# Side-chain edits at the interface of a minibinder and a YgjP-like domain

Target sequence: MGEEDLYKRSLELLAKYLPECPVKPASVTWRTMSERWGSCTTVERSIRISERLNGAPGYVLDYLLVHELIHLMIADHGPAFEALLARFELGKEASAYLEGYEAGVRAGN

Starting binder sequence: MSDVLDSLSPEALAFVIRMAFKIYARVRERLERRGQPFDITPEQMNEFLARMGQIVQSSGFRPGNEAQEAELFAMFEEALDEIIRRAARQ

Predicted structure:
Amino acid sequence: MGEEDLYKRSLELLAKYLPECPVKPASVTWRTMSERWGSCTTVERSIRISERLNGAPGYVLDYLLVHELIHLMIADHGPAFEALLARFELGKEASAYLEGYEAGVRAGN
Amino acid sequence: MSDVLDSLSPEALAFVIRMAFKIYARVRERLERRGQPFDITPEQMNEFLARMGQIVQSSGFRPGNEAQEAELFAMFEEALDEIIRRAARQ
Repeated sequence: MGEEDLYKRSLELLAKYLPECPVKPASVTWRTMSERWGSCTTVERSIRISERLNGAPGYVLDYLLVHELIHLMIADHGPAFEALLARFELGKEASAYLEGYEAGVRAGN
Repeated sequence: MSDVLDSLSPEALAFVIRMAFKIYARVRERLERRGQPFDITPEQMNEFLARMGQIVQSSGFRPGNEAQEAELFAMFEEALDEIIRRAARQ
């Protein structure tokens, strides 16, 4: 999946899960990163997603995109952030996938 | 200090979130038309949400009460205007 398709997907998710959000990301790009799955630079409205997720199950990628889209408006993982993220139906499954990935890397499996 | 939003009912929290985005969009558009663009920071949005939560908690939110919702909307918009005025002093 290329960056143009990644950006297009982020807009579809923004419209679906955050229709009241008044801003759009300026960019959504793949990056090599190992210590986190994504990041958002709020001032630039730029979102970076770990290349490790290219080829991951679609719901896992979607979960991370929704997570970073919320950061366009809300910095902290407080009640408002959690209420918005809970709109995504497969959040527990996505979190379990990512935890399992990290546990597998640590165990050398 | 506990986050005031943690003490809101789910219905009150949903209302606060919806109003925060609606008011920000309205104010941002107004300022843009005046040549005074404003891009709220996440820290400012957090402050805005916290103030809205305090207002809702102290007012005893009543879902569907149009008069109260109009009064709350005015109070929320004033809270955002204060944040904007403070930012303009930098």

The target was a YgjP-like metallopeptidase domain-containing protein from Actinobacteria bacterium BACL2 MAG-121220-bin52. Its site combined loop residues E20–V23 and I74–D76 with helical surfaces around T42, M73 and P79–L84. The 90-residue minibinder met it through an N-terminal loop, helix 1 (including I17, F21 and Y24) and helix 2 (including P42, M45 and N46). All structures and outcomes here were computed, and none came from an assay.

Each design was made by editing the best binder so far, termed the parent, and was compared with it.

## 1. D3→E and L13→I

Predicted affinity for the D3→E, L13→I design went down, and the starting binder remained the parent. Loop position 3 had no steady contact with either acid, while position 13 in helix 1 rested against target P79 before and after. Isoleucine's branched β-carbon may have suited the helix less well, but the contacts did not explain the loss.

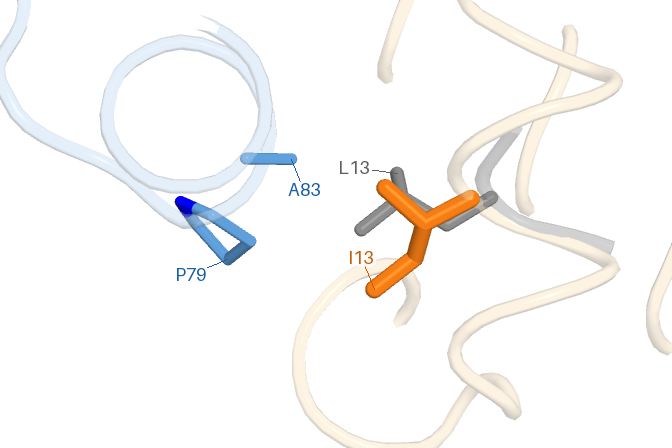
L13→I near target P79 and A83, with the old side chain gray, the new one orange and target residues blue. Throughout, dashed lines are the polar contacts of just the one model drawn; the text counts only contacts that most of the models share.

## 2. L5→V and F21→N

In simulations of the complex, the L5→V, F21→N design bound far less favorably than the parent and had no reliable pose. Binder L5 had touched target P79, and F21 had lain against target E20, C21, M73 and L84. A small polar amide probably could not replace the ring on this largely nonpolar patch, although shortening L5 may also have mattered.

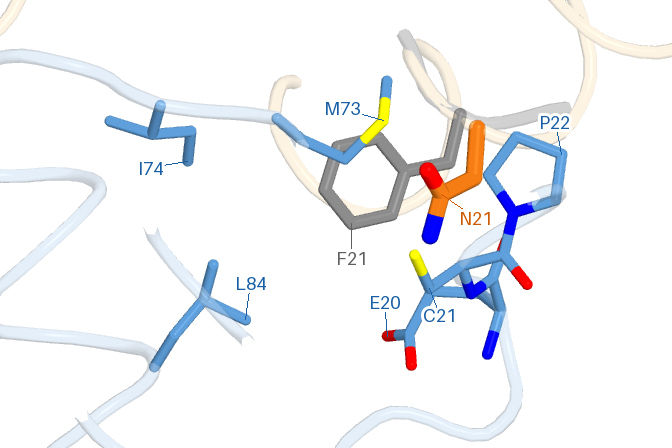
F21→N, laid onto the earlier design's pose, beside target C21, M73 and L84.

## 3. D3→V and F21→Y

The computed reading of D3→V with F21→Y was a large loss in affinity, with the binder's placement left uncertain. Since binder D3 had no steady contact, suspicion fell on position 21. Tyrosine kept the ring but added a hydroxyl, which may have lacked room or a hydrogen-bond partner near target M73 and L84.

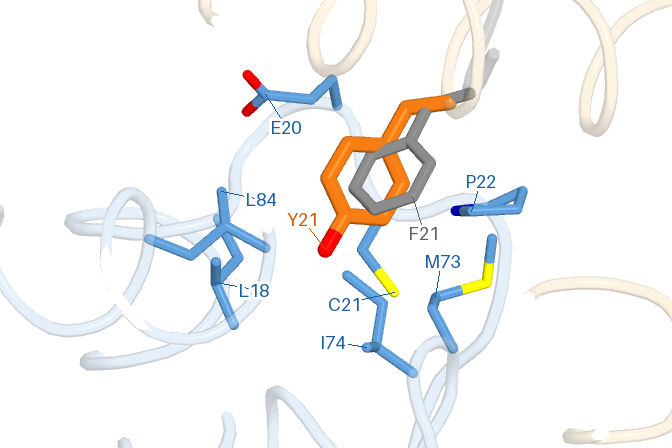
F21→Y among target C21, P22, M73 and L84.

## 4. D3→S and T41→V

Once evaluated, the D3→S, T41→V design was predicted to bind more strongly, and it became the parent. Binder S3, like the aspartate before it, stayed clear of the target. In the loop before helix 2, exchanging threonine's hydroxyl for a methyl introduced only a glancing contact with target V43. So small a change did not clearly account for the gain, and neither edit could be credited alone.

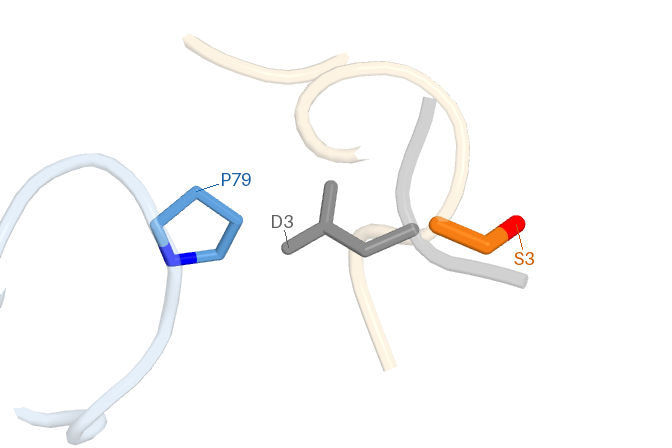
D3→S shown with target P79.

## 5. M45→E and L49→V

The predicted outcome for M45→E with L49→V, relative to the parent, was a large loss, and no dependable pose emerged. In helix 2, M45 had packed against target M73, while L49 had grazed target A80. Placing a carboxylate against methionine was plausibly costly, and the shorter valine may have compounded the problem.

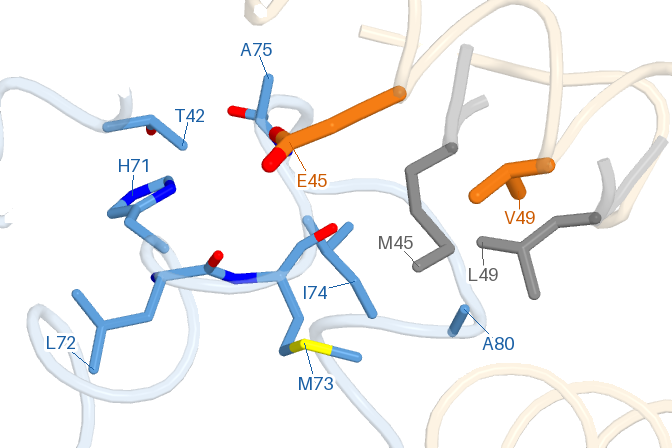
M45→E and L49→V near target M73, I74 and A80.

## 6. D6→A and K22→R

Predicted affinity for the D6→A, K22→R design stayed about the same, so the parent was kept. Trimming binder D6 weakened its contact with target P79, and neither basic residue at binder position 22 engaged the target steadily. The aspartate's contact therefore seemed to contribute little.

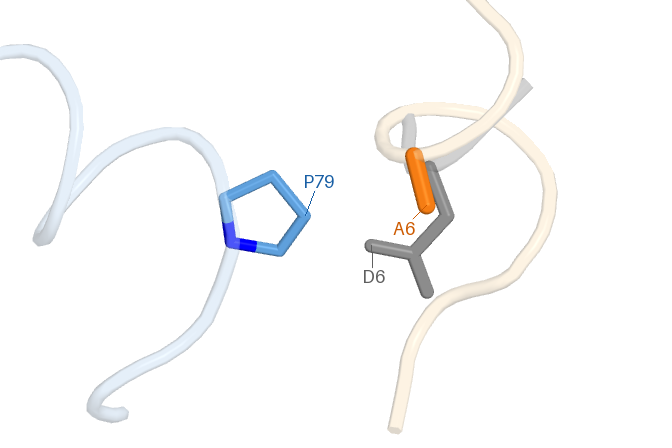
D6→A beside target P79.

## 7. A14→M

In simulations, the A14→M design bound far more favorably than the parent and replaced it. Alanine in helix 1 had made no steady contact, whereas the longer, flexible methionine reached target A83. Elsewhere, binder L13 gained contact with target A83, R18 with target E20, and F21 with target P22. This single edit appeared both to add nonpolar packing and to settle the helix more closely onto the site.

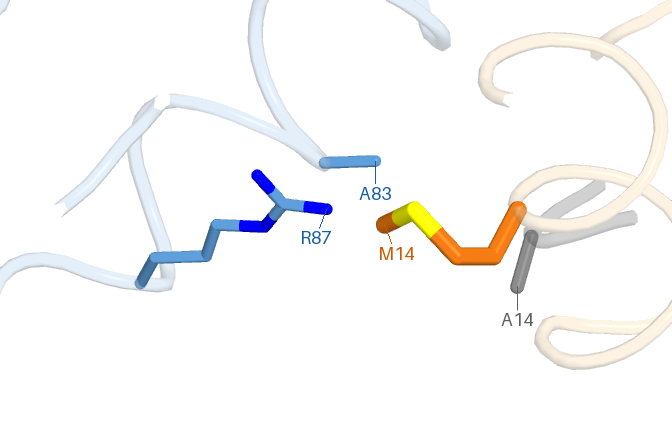
A14→M near target A83 and R87.

## 8. A25→P

For A25→P, the calculations pointed to a loss in affinity, and the edit was dropped. Proline packed against target P22, which alanine had only brushed, but binder L13 lost target A83 and R18 lost target E20. Proline lacks a backbone amide hydrogen and may have distorted helix 1, outweighing its local gain.

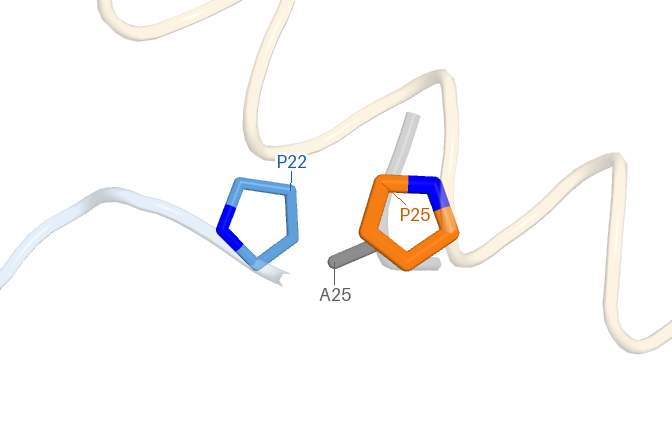
A25→P beside target P22.

## 9. Y24→I and N46→H

On evaluation, the Y24→I, N46→H design was expected to bind far more weakly than the parent and could not be placed with confidence. Binder Y24 had spanned target P22 and M73, a reach isoleucine probably lacked. Binder N46, initially hydrogen-bonded to target D76, only grazed it in this parent, and histidine brought a bulkier group there. Either edit could have been responsible.

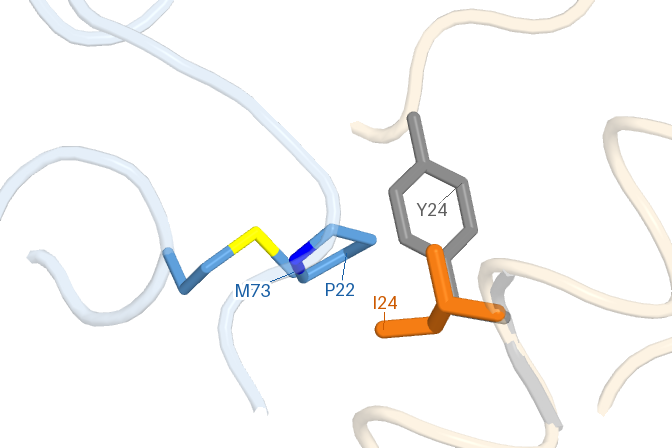
Y24→I, laid onto the earlier design's pose, near target P22 and M73.

## 10. Q44→H and N46→D

Against the parent, the modelled outcome for Q44→H with N46→D was a gain, and both edits were carried forward. Position 44 in helix 2 made no steady contact in either form. Where N46 had scarcely met target D76, D46 packed against target A75 and D76 and hydrogen-bonded to their backbone. A short carboxylate is well suited to accepting bonds from loop amides, making it the likelier contributor, though it was not tested alone.

Binder L13 also gained contact with target A80, Y24 with target V23, and P42 with target M73. Both L13 and M14 lost target A83, so that contact was apparently not essential.

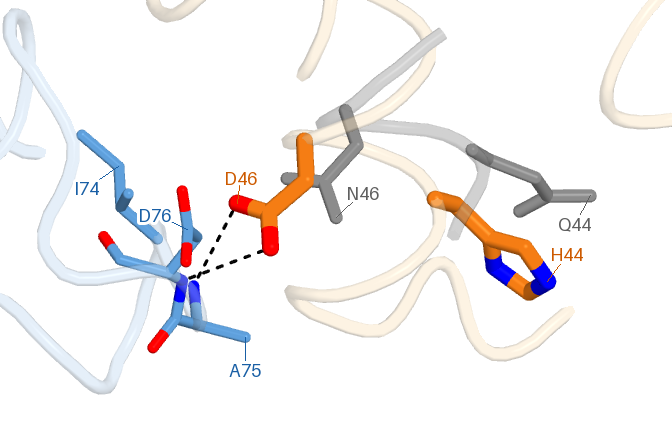
N46→D and Q44→H near target I74, A75 and D76.

## 11. F21→L and Y24→F

Predicted affinity for the F21→L, Y24→F design fell sharply, and its pose was unresolved. Binder F21 had been nestled among target E20, C21, P22, M73, I74 and L84, with Y24 covering target P22, V23 and M73. Both replacements were hydrophobic, suggesting that exact shape mattered, whether through the flat ring at 21, the hydroxyl at 24, or both.

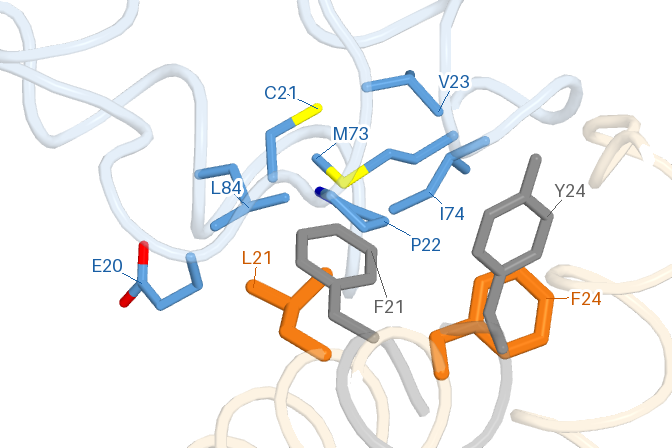
F21→L and Y24→F among target P22, V23, M73 and L84.

## 12. D6→V and D46→Y

In simulations, the D6→V, D46→Y design bound much less favorably than the parent and found no convincing orientation. Binder D6 had touched target P79, but an alanine there had been tolerated earlier. The likelier cause was exchanging the compact D46, bonded to the backbone of target A75 and D76, for a large ring.

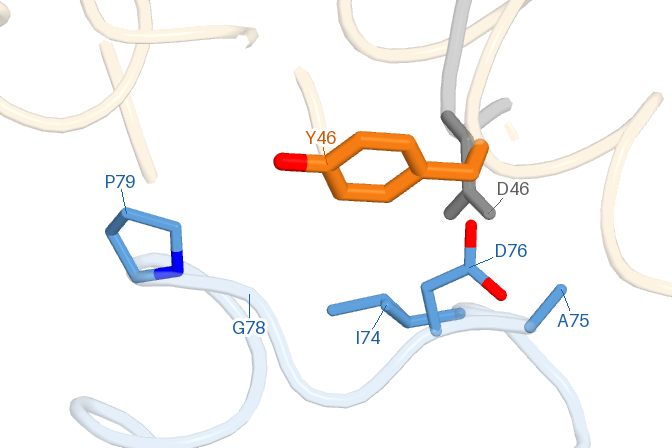
D46→Y near target I74, A75 and D76.

## 13. I17→M and R18→N

The computed verdict on I17→M with R18→N was a large loss in affinity, without a trustworthy pose. In helix 1, I17 had packed against target A80 and L84, and R18 against target E20. Methionine changed the shape of the nonpolar contact, while asparagine removed both length and positive charge beside an acidic residue. Their effects could not be separated.

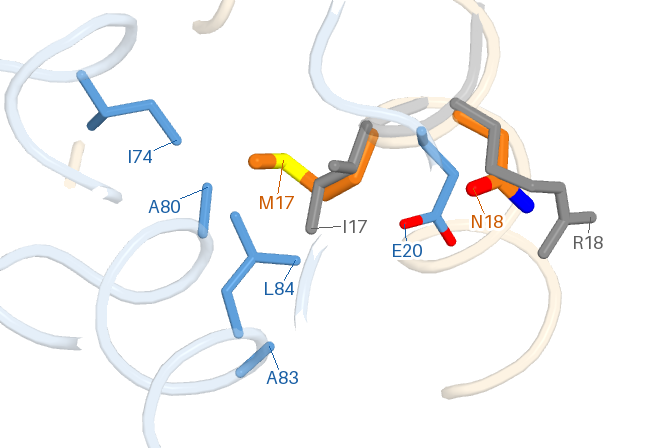
I17→M and R18→N, laid onto the earlier design's pose, near target E20, A80 and L84.

## 14. D46→E

When evaluated, the D46→E design was predicted to bind more weakly than the parent, which was retained. Glutamate kept the backbone hydrogen bond to target D76, but lost target A75 and brought its charge close to the D76 carboxylate. Binder L13, Y24 and P42 also lost their contacts with target A80, V23 and M73, respectively. With the charge unchanged, the extra methylene seemed to have spoiled the fit.

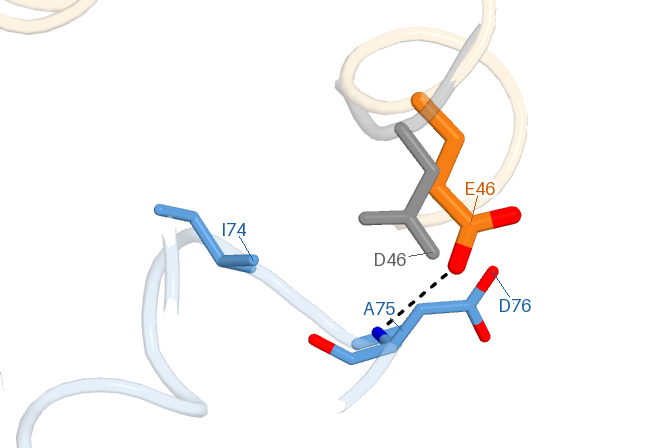
D46→E beside target A75 and D76.

## 15. P42→V

The predicted outcome for P42→V, compared with the parent, was a large loss. Proline in helix 2 had fitted against target T42, M73, I74 and A75, whereas valine touched only target T42 and V43. Binder R28 gained hydrogen bonds to the backbone of those same residues, and A25 packed against target P22. However, binder Y24 lost target P22 and V23, and E43 lost target A75. The binder appeared to have shifted, and its new bonds did not repay the lost packing.

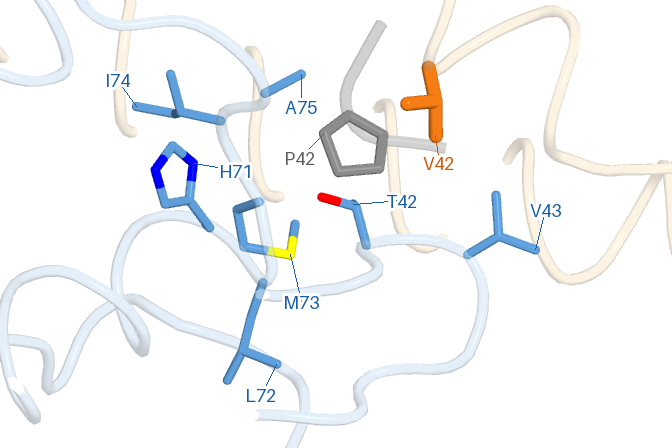
P42→V among target T42, V43, M73 and A75.

## 16. Y24→E and P42→Y

Predicted affinity for the Y24→E, P42→Y design dropped steeply, and no reliable pose was obtained. Glutamate put a charge where binder Y24 had covered the nonpolar target P22, V23 and M73. Tyrosine was probably too large for the space binder P42 had occupied between target T42 and A75. Either change might have disrupted the interface.

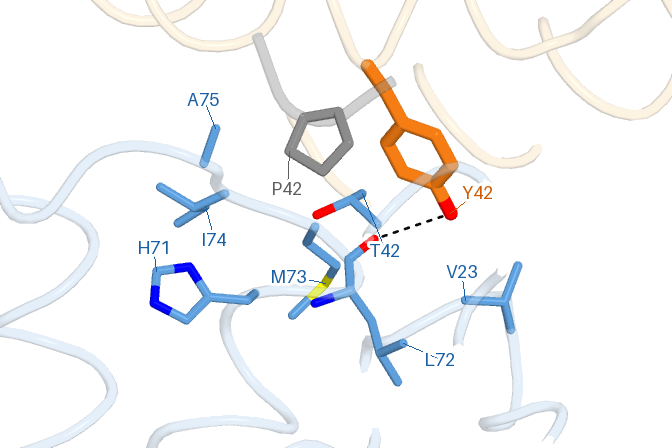
P42→Y near target T42, M73, I74 and A75.

## The resulting binder and the demands of the site

Design 10 was the best overall, carrying D3→S, A14→M, T41→V, Q44→H and N46→D. It had a confidently modelled interface and was predicted to bind far better than the starting binder.

Final binder sequence: MSSVLDSLSPEALMFVIRMAFKIYARVRERLERRGQPFDIVPEHMDEFLARMGQIVQSSGFRPGNEAQEAELFAMFEEALDEIIRRAARQ

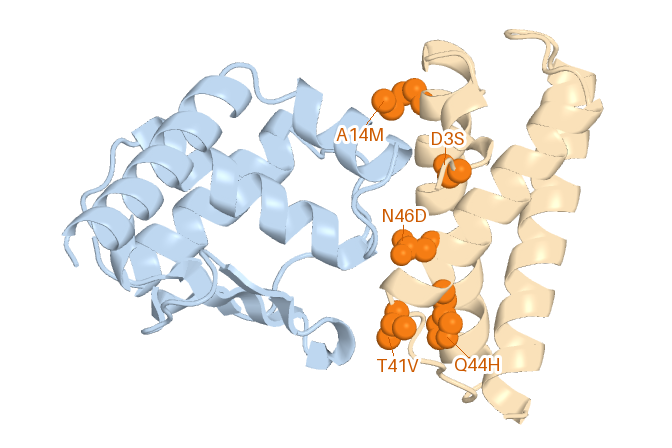
The final complex, with the target pale blue, the binder pale orange and side chains differing from the start as orange spheres.

The predictions favored close, largely nonpolar packing around target M73, supplied by binder F21, Y24, P42 and M45. They also favored keeping L13 and I17 against target P79, A80 and L84, and the long, basic R18 beside target E20. Of these preferences, only the compact proline at 42 was tested by a single edit; the rest were inferred from paired changes. Methionine was strongly preferred to alanine at binder position 14, although its direct contact did not persist. At position 46, the models favored a short hydrogen-bond acceptor, aspartate, facing the backbone of target A75 and D76.

The predictions argued against longer or bulkier residues at binder position 46, proline at 25 within helix 1, and charges on the nonpolar patch. Even conservative replacements of the aromatic pair at 21 and 24 appeared risky.